Nanobody substitutions against a cyclic nucleotide-binding protein

The target is a cyclic nucleotide-binding protein from Pseudomonadota, possibly a single domain of it: MADSRIKVVTMESSILNLFRYAENTQTFAAGETIFAEGTPGREMYVVLDGSVDIRVRDKTLDVAGPGGIFGEMALIDSSARSATAIAMEDCTLAPVDEKQFLRMVERNPLFSLNVMQVLADRLRRMDSMLSVG

The starting binder is a nanobody, numbered sequentially along its chain: QVQLQESGGGLVQAGGSLRLSCAVSGSGYIINIMDWYRQAPGKQRELVASLFSGGKTNYADSVKGRFTITRDNAKNTVYLQMNSLKPEDTAVYYCHARARPRGVYFGRSYYWGQGTQVTVSS

The two are predicted to dock like this:
């Protein structure tokens, strides 16, 4: 059976091209924990292939597919991990530390807007998850 | 553009069941998240259930174990099966979607249905 549905890594001219040359890509098998809520961390991640379940208090906050980002809070404010990230399938990730983050913003300021949009969306969903029913 | 239309609401006795449907129409979008929200008179709208791409689900604590969100891709319809209904479940239920245009990896649009009334009598 030939499944013609290709996992499309959307190569936005500015964002995913910066990750073409990521030297320290990391792989995770389906079901592996990438990091756990409350643990220390210094990097955010970009999903190059696969999908990641992002959980807060055992509830899924978001699912990040190719071109998606996660782990940004620990990079931005040096806090402990605010969520647990679990690979839903075999994944290839590009880690992004503070130095690389700043370089990506310098090369393409729209990268910072994309990160802010992810943060805003996740804050709104967190508020919805915490609402009293 | 995406359009959402709920159906299946109505009056039901406590302990009963209802299944809400959310018919999804439109083209050129990929839906990442489908939600059900509800709003009772005098209360804030609250998230009841979510279905993410890849099949993960979430439920509000007040409905966990009683409600089930599912999708029928052939009919392009999302369902909320509501069992063991209580008077506290009385509300207008809204279908909600987060989507992105096909071919654009980052970009978000949000869509709401019109709502369907669920009334649970004691």
């Amino acid at each position: 059976m030939a499944d013609s549905r290709i996992k499309v890594v959307t190569m936005e001219s500015s964002i995913l091209n910066l990750f073409r040359y990521a030297e320290n890509t990391q792989t995770f098998a389906a079901g592996e924990t990438i990091f756990a809520e409350g643990t220390p961390g210094r990097e955010m991640y970009v999903v190059l292939d696969g999908s990641v379940d992002i959980r807060v208090r055992d509830k899924t906050l978001d699912v990040a597919g190719p071109g998606g980002i996660f782990g940004e809070m620990a990079l931005i404010d040096s806090s402990a991990r605010s969520a647990t990230a679990i690979a839903m399938e075999d994944c290839t990730l590009a880690p992004v530390d503070e130095k690389q983050f700043l370089r990506m913003v310098e090369r393409n300021p729209l990268f910072s807007l994309n990160v802010m949009q992810v943060l805003a969306d996740r804050l709104r969903r967190m508020d919805s998850m915490l609402s009293v029913g | 553009q995406v359009q959402l239309q709920e159906s299946g609401g109505g009056l039901v006795q406590a302990g009963g069941s209802l299944r809400l449907s959310c018919a999804v129409s439109g083209s050129g979008y990929i839906i990442n998240i489908m939600d059900w929200y509800r709003q009772a008179p005098g209360k804030q709208r609250e998230l009841v259930a979510s279905l993410f791409s890849g099949g993960k689900t979430n439920y509000a604590d007040s409905v966990k174990g009683r409600f089930t969100i599912t999708r029928d891709n052939a009919k392009n319809t999302v369902y909320l099966q509501m069992n063991s209904l209580k008077p506290e479940d009385t509300a207008v239920y809204y279908c909600h979607a987060r989507a992105r245009p096909r071919g654009v990896y980052f970009g978000r649009s949000y869509y709401w249905g019109q709502g369907t009334q669920v009334t649970v009598s004691s």

All structures and effects on binding here are computed predictions, not measurements.

1. What does proline in place of Lys56 do? This CDR2 lysine packs against the target's Thr60 and Met88 and forms a salt bridge with Asp53, but also sits near the positive Arg55. Result: The modelled interaction gets stronger, and this becomes the best design so far. Pro56 keeps the Thr60 and Met88 contacts. Removing the repulsion, and perhaps stiffening the loop, seems to outweigh the lost salt bridge.

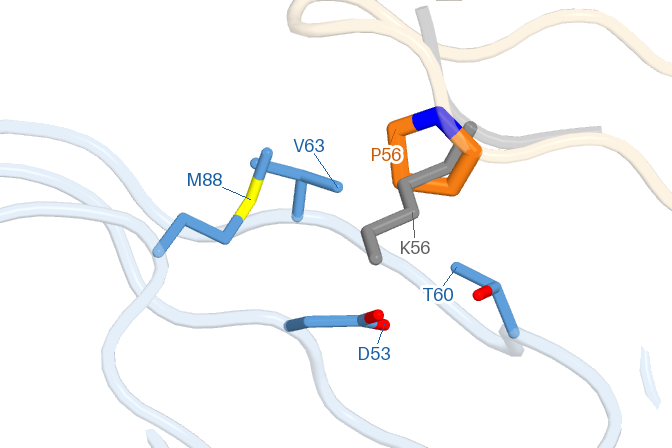
Proline in place of Lys56 near the target's Asp53, Thr60 and Met88, with the old side chain gray, the new one orange and target residues blue. Dashes in these pictures mark polar contacts in a single prediction; only those that persist from model to model count as bonds in the text.

2. How do valine in place of Tyr105 and arginine in place of Phe106 fare? In CDR3, Tyr105 rests on the target's Leu16 and Pro66, and Phe106 on Asn114. Result: The calculation shows little difference, so neither is kept. Val105 meets Glu12, Arg106 meets Leu113, and the binder's Tyr110 gains a hydrogen bond to Arg124. This stretch of loop appears able to trade one set of contacts for another.

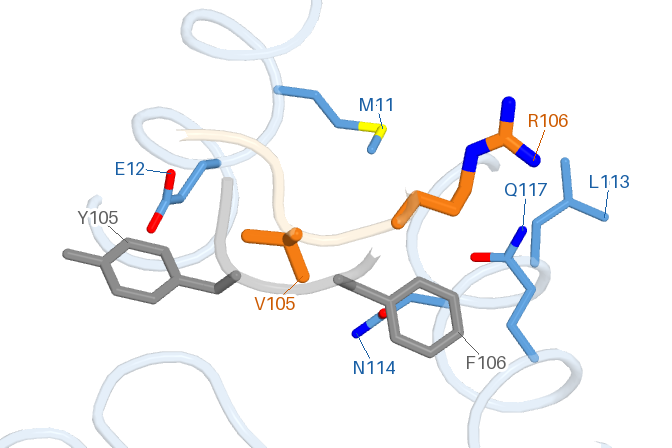
Valine at 105 and arginine at 106 near the target's Glu12, Leu113 and Asn114, with the old binder laid onto the new pose.

3. What about aspartate in place of Phe52, with threonine in place of Gly54? Phe52 lies across the target strand from Thr60 to Val63 and reaches Arg125, while Gly54 only grazes Met88. Result: The pair is computed to be strongly unfavorable and is dropped. No reliable binding pose emerges. Putting a negative charge beside the target's Asp62, where a broad ring had packed, is a plausible cause, though Thr54 may contribute.

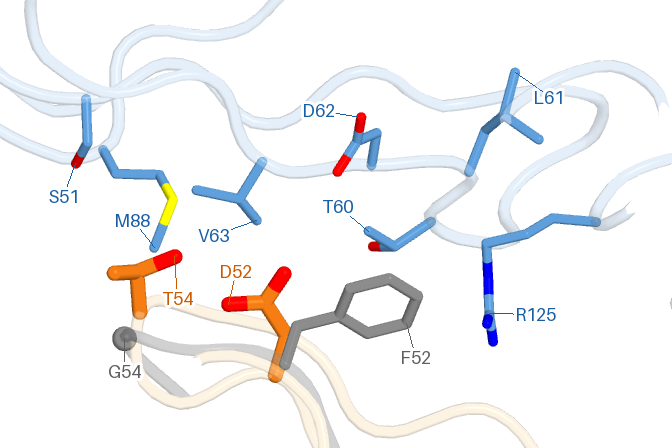
Aspartate at 52 and threonine at 54, laid onto the earlier design's pose beside the target's Thr60 to Val63, Met88 and Arg125.

4. What happens with glycine in place of Asn58 and phenylalanine in place of Tyr105? Asn58, in CDR2, packs on the target's Lys59 and Thr60 and hydrogen-bonds to the Thr60 backbone. Tyr105 touches Leu16 and Pro66. Result: The modelled interaction gets weaker, and the variant is set aside. The pose shifts, with Phe105 and Phe106 settling against the target's Phe19, Val46 and Gly67. Gly58 merely brushes Met129, and the binder's Tyr59 and Tyr110 lose their hydrogen bonds to Lys59 and Asp121. The new packing apparently cannot repay those losses.

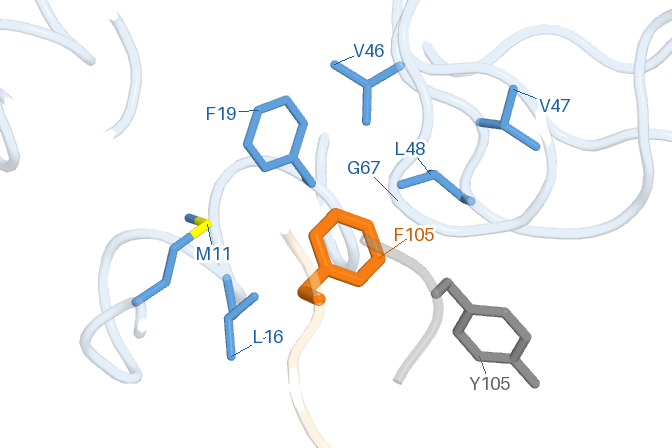
Phenylalanine in place of Tyr105 near the target's Leu16, Phe19, Val46 and Gly67, with the old binder laid onto the new pose.

5. How does the interface respond to valine in place of Ile33 and glutamine in place of Tyr110? Ile33, in CDR1, packs on the target's Arg125, and Tyr110, in CDR3, hydrogen-bonds to Asp121. Result: The calculation disfavors this variant, which is not kept. Val33 still touches Arg125, but Gln110 finds no stable partner, and the binder's Arg98 now lies close to Arg125. That repulsion or the smaller side chain at 33 could matter as much as the lost hydrogen bond.

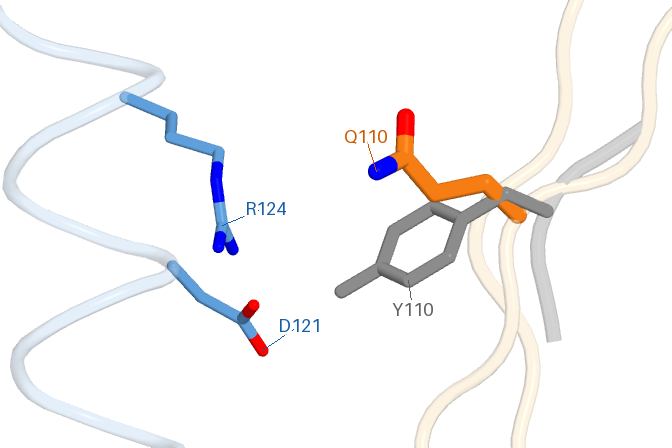
Glutamine in place of Tyr110, with the target's Asp121 and Arg124.

6. What comes of tryptophan in place of Phe52 and alanine in place of Val104? Phe52 covers the target's Thr60 to Val63 and Arg125, while Val104, in CDR3, contacts Val8, Val9 and Glu12. Result: The pair is computed to be unfavorable and goes no further. Trp52 reaches the same residues as phenylalanine. Ala104 only skims Glu12, which the binder's Tyr105 now packs against. Either a poorer fit of the larger ring or reduced packing at 104 could be responsible.

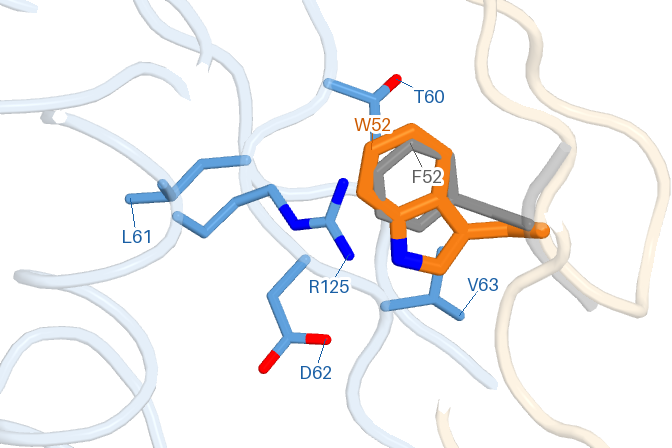
Tryptophan in place of Phe52 against the target's Thr60 to Val63 and Arg125.

7. What is the effect of valine in place of Phe106 and glycine in place of Tyr110? The old residues touch the target's Asn114 and Asp121, respectively. Result: Predicted binding holds about level, and the best design so far stands. In a shifted pose, Val106 packs on Met11, Asn114 and Val118. Gly110 makes no lasting contact, and the binder's Arg98 loses its salt bridge to Asp62. Either the new packing compensates, or those polar contacts contribute little.

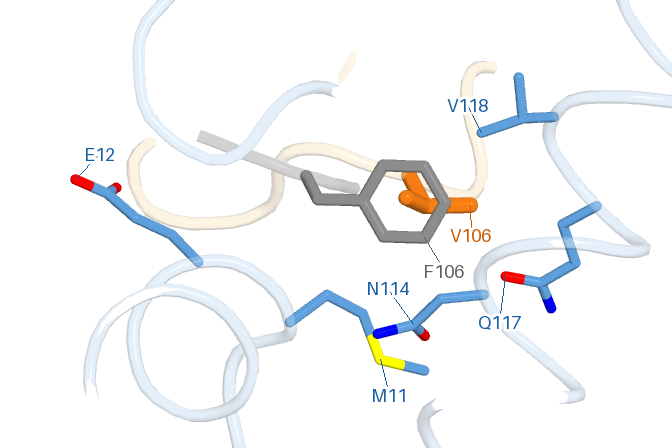
Valine in place of Phe106 near the target's Met11, Asn114 and Val118.

8. What does isoleucine in place of Val104 do? The valine sits against the target's Val8, Val9 and Glu12. Result: The modelled interaction is essentially unchanged, so valine stays. Although larger, Ile104 makes only glancing contact with Glu12, suggesting that the packing here is dispensable.

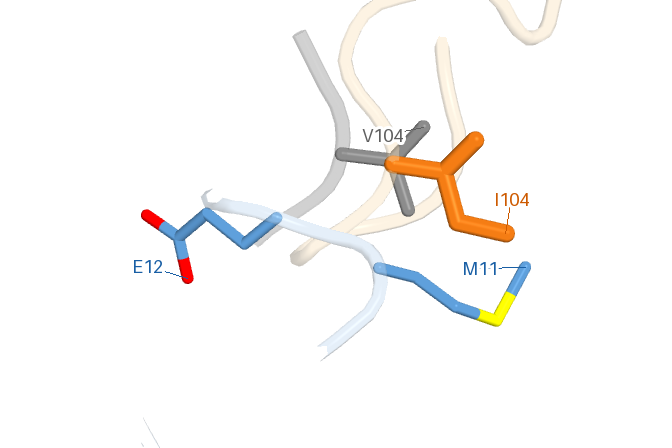
Isoleucine in place of Val104 near the target's Met11 and Glu12, with the old binder laid onto the new pose.

9. How do serine in place of Tyr29 and histidine in place of Arg98 fare? Tyr29, in CDR1, has no consistent target contact. Arg98, in CDR3, forms salt bridges with Asp62 and Asp121. Result: The calculation favors this variant, and both substitutions are carried forward. Ser29 also stays off the target, while His98 packs on and hydrogen-bonds to Asp121. As the pose shifts, the binder's Phe106 meets Leu113, Tyr110 packs on Arg124, and Arg108 loses its salt bridge to Asp121. Less positive charge near the target's Arg125 may help, although Ser29 could also act indirectly.

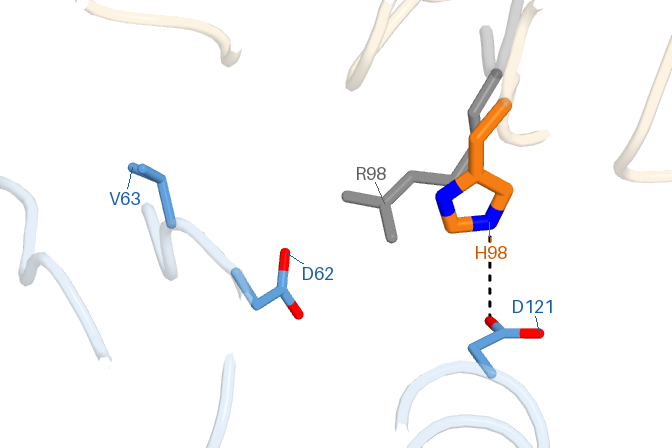
Histidine in place of Arg98, with the target's Asp62, Val63 and Asp121.

10. What about valine in place of Gly54? This CDR2 glycine is just within reach of the target's Met88. Result: The substitution is computed to be unfavorable, so glycine remains. Val54 packs on Val63 and Met88, and the binder's Gly103 gains a backbone hydrogen bond with Val9. These added contacts do not explain the decline. The loop may need glycine's backbone freedom, which would also fit the earlier variant containing Thr54.

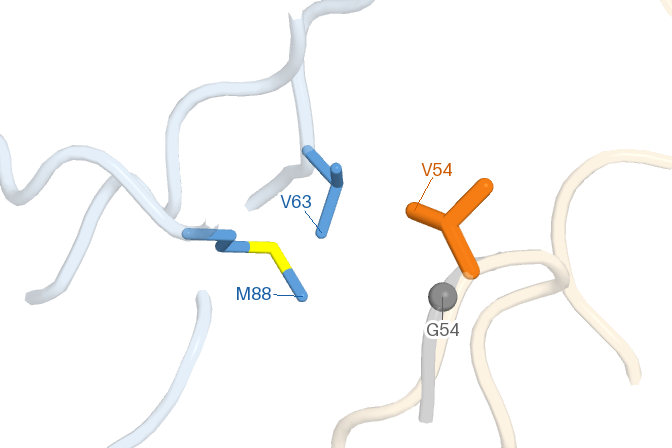
Valine in place of Gly54 beside the target's Val63 and Met88.

11. What happens with tyrosine in place of Asn58 and histidine in place of Tyr110? Asn58 touches the target's Lys59 and bonds to the Thr60 backbone. Tyr110 bonds to Asp121 and packs on Arg124. Result: The modelled interaction gets weaker, and neither is retained. Tyr58 packs on Lys59 and Met129 without the backbone bond, and His110 keeps only the Asp121 bond. The pose moves, giving the binder's Tyr105 a backbone hydrogen bond to Asn114 but breaking the bonds from Tyr37 to Ser128 and Tyr59 to Lys59. Pro56 also leaves Val63. Together with the Gly58 variant, this suggests that Asn58 holds CDR2 in position, though neither variant isolates it.

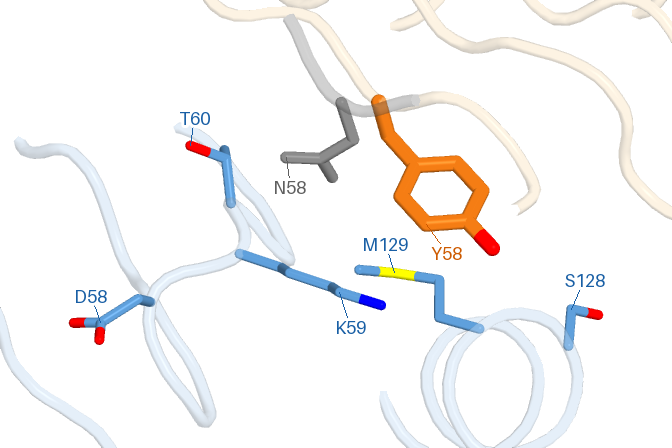
Tyrosine in place of Asn58 near the target's Lys59, Thr60 and Met129.

12. What does alanine in place of Gly107 do? This CDR3 glycine has no regular partner on the target. Result: The calculation is largely indifferent, and glycine stays. Ala107 has no partner either, so the added methyl group probably has little to affect.

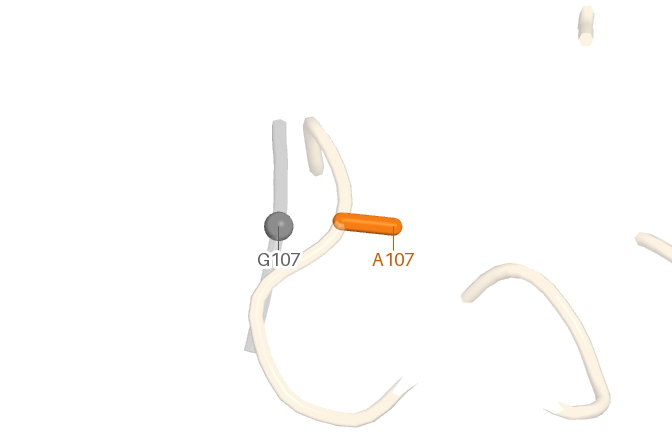
Alanine in place of Gly107, with no target residue close enough to draw.

13. What comes of tyrosine in place of Phe106 and leucine in place of Tyr110? Phe106 now rests on the target's Leu113, and Tyr110 engages Asp121 and Arg124. Result: Computed binding barely moves, and the pair is not adopted. Tyr106 adds contact with Gln117, while the binder's Leu110 only brushes Arg124. The backbones of binder residues 105 and 107 gain hydrogen bonds to Asn114 and Gln117, but Tyr59 loses its bond to Lys59. Gains and losses may roughly cancel.

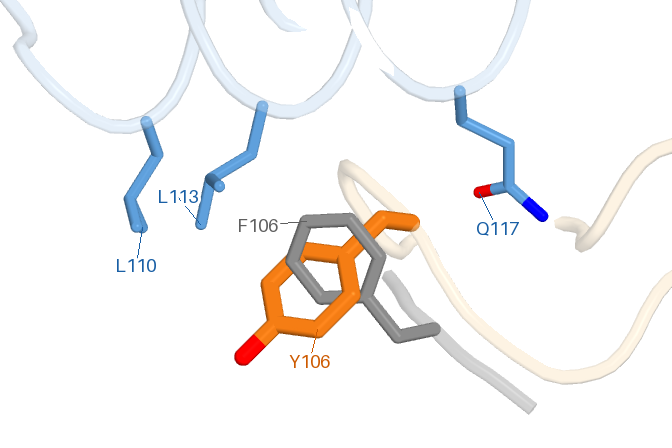
Tyrosine in place of Phe106 near the target's Leu110, Leu113 and Gln117.

14. How does isoleucine in place of Val104 fare with Ser29 and His98 present? In this design, the valine has no persistent target contact. Result: The modelled interaction stays much the same, and valine is retained. Ile104 reaches the target's Leu110, but a contact from this apparently mobile part of the loop seems to count for little.

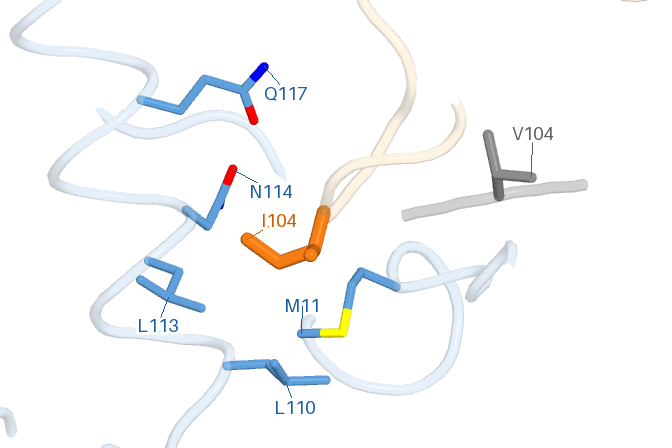
Isoleucine in place of Val104 near the target's Leu110, Leu113 and Asn114, with the old binder laid onto the new pose.

15. What is the effect of glutamate in place of His98 and asparagine in place of Tyr105? His98 bonds to the target's Asp121, and Tyr105 now packs on the target's Val9 and Leu110. Result: The pair is computed to be favorable and is kept. Glu98 forms a salt bridge with Arg125, and Asn105 rests on Gly67. In the shifted pose, the binder's Arg108 pairs with Asp62 and packs on Asp121, Phe106 moves from Leu113 to Asn114, and Arg100 loses a salt bridge to Glu12. Better charge matching is a likely explanation, though the share due to Asn105 is unknown.

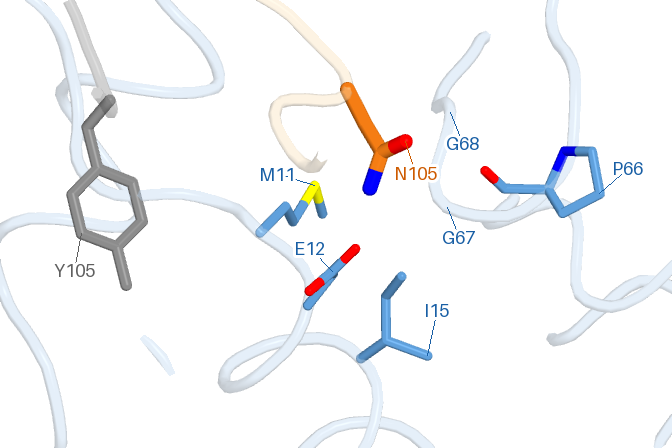
Asparagine in place of Tyr105 near the target's Glu12, Pro66 and Gly67, with the old binder laid onto the new pose.

The best design overall carries Ser29, Pro56, Glu98 and Asn105, and its confidently modelled interaction is predicted to be much stronger than the starting one: QVQLQESGGGLVQAGGSLRLSCAVSGSGSIINIMDWYRQAPGKQRELVASLFSGGPTNYADSVKGRFTITRDNAKNTVYLQMNSLKPEDTAVYYCHAEARPRGVNFGRSYYWGQGTQVTVSS

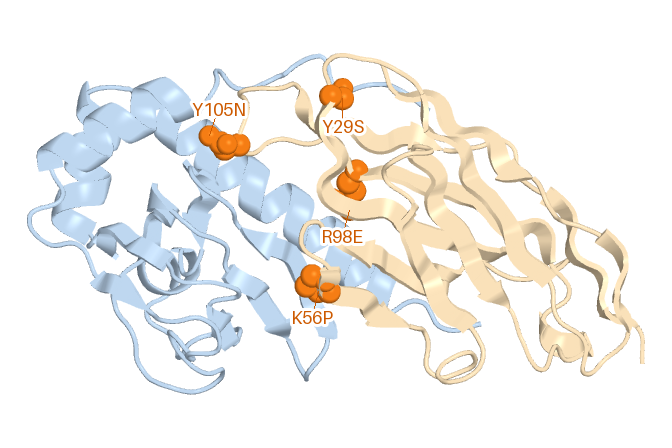
The final complex, with the target pale blue, the binder pale orange and side chains that differ from the start as orange spheres.

The predictions favor a binder that grips both the target's Lys59 to Val63 strand and the helix bearing Asp121 and Arg125. Along the strand, they favor phenylalanine at binder position 52 for packing, glycine at 54, a compact, uncharged proline at 56, and asparagine at 58 to bond with the target's backbone alongside the binder's Tyr59.

On the helix, the target's Arg125 is the focus. The binder surrounds it with acidic Asp35 and Glu98, a hydrogen bond from Ser50 and packing from Ile33. The binder's Arg108 complements Asp62, while framework residues Tyr37 and Leu47 cover Ser128. Of these positions, only 33 and 98 are varied here, so the case for the others rests on modelled contacts alone.

Binder positions 104 to 107 appear tolerant, and Tyr110 can be replaced in some combinations at no predicted cost. The calculations argue against a branched side chain at 54 and, less directly, against replacing Phe52 or Asn58 or placing positive charge near the target's Arg55 or Arg125.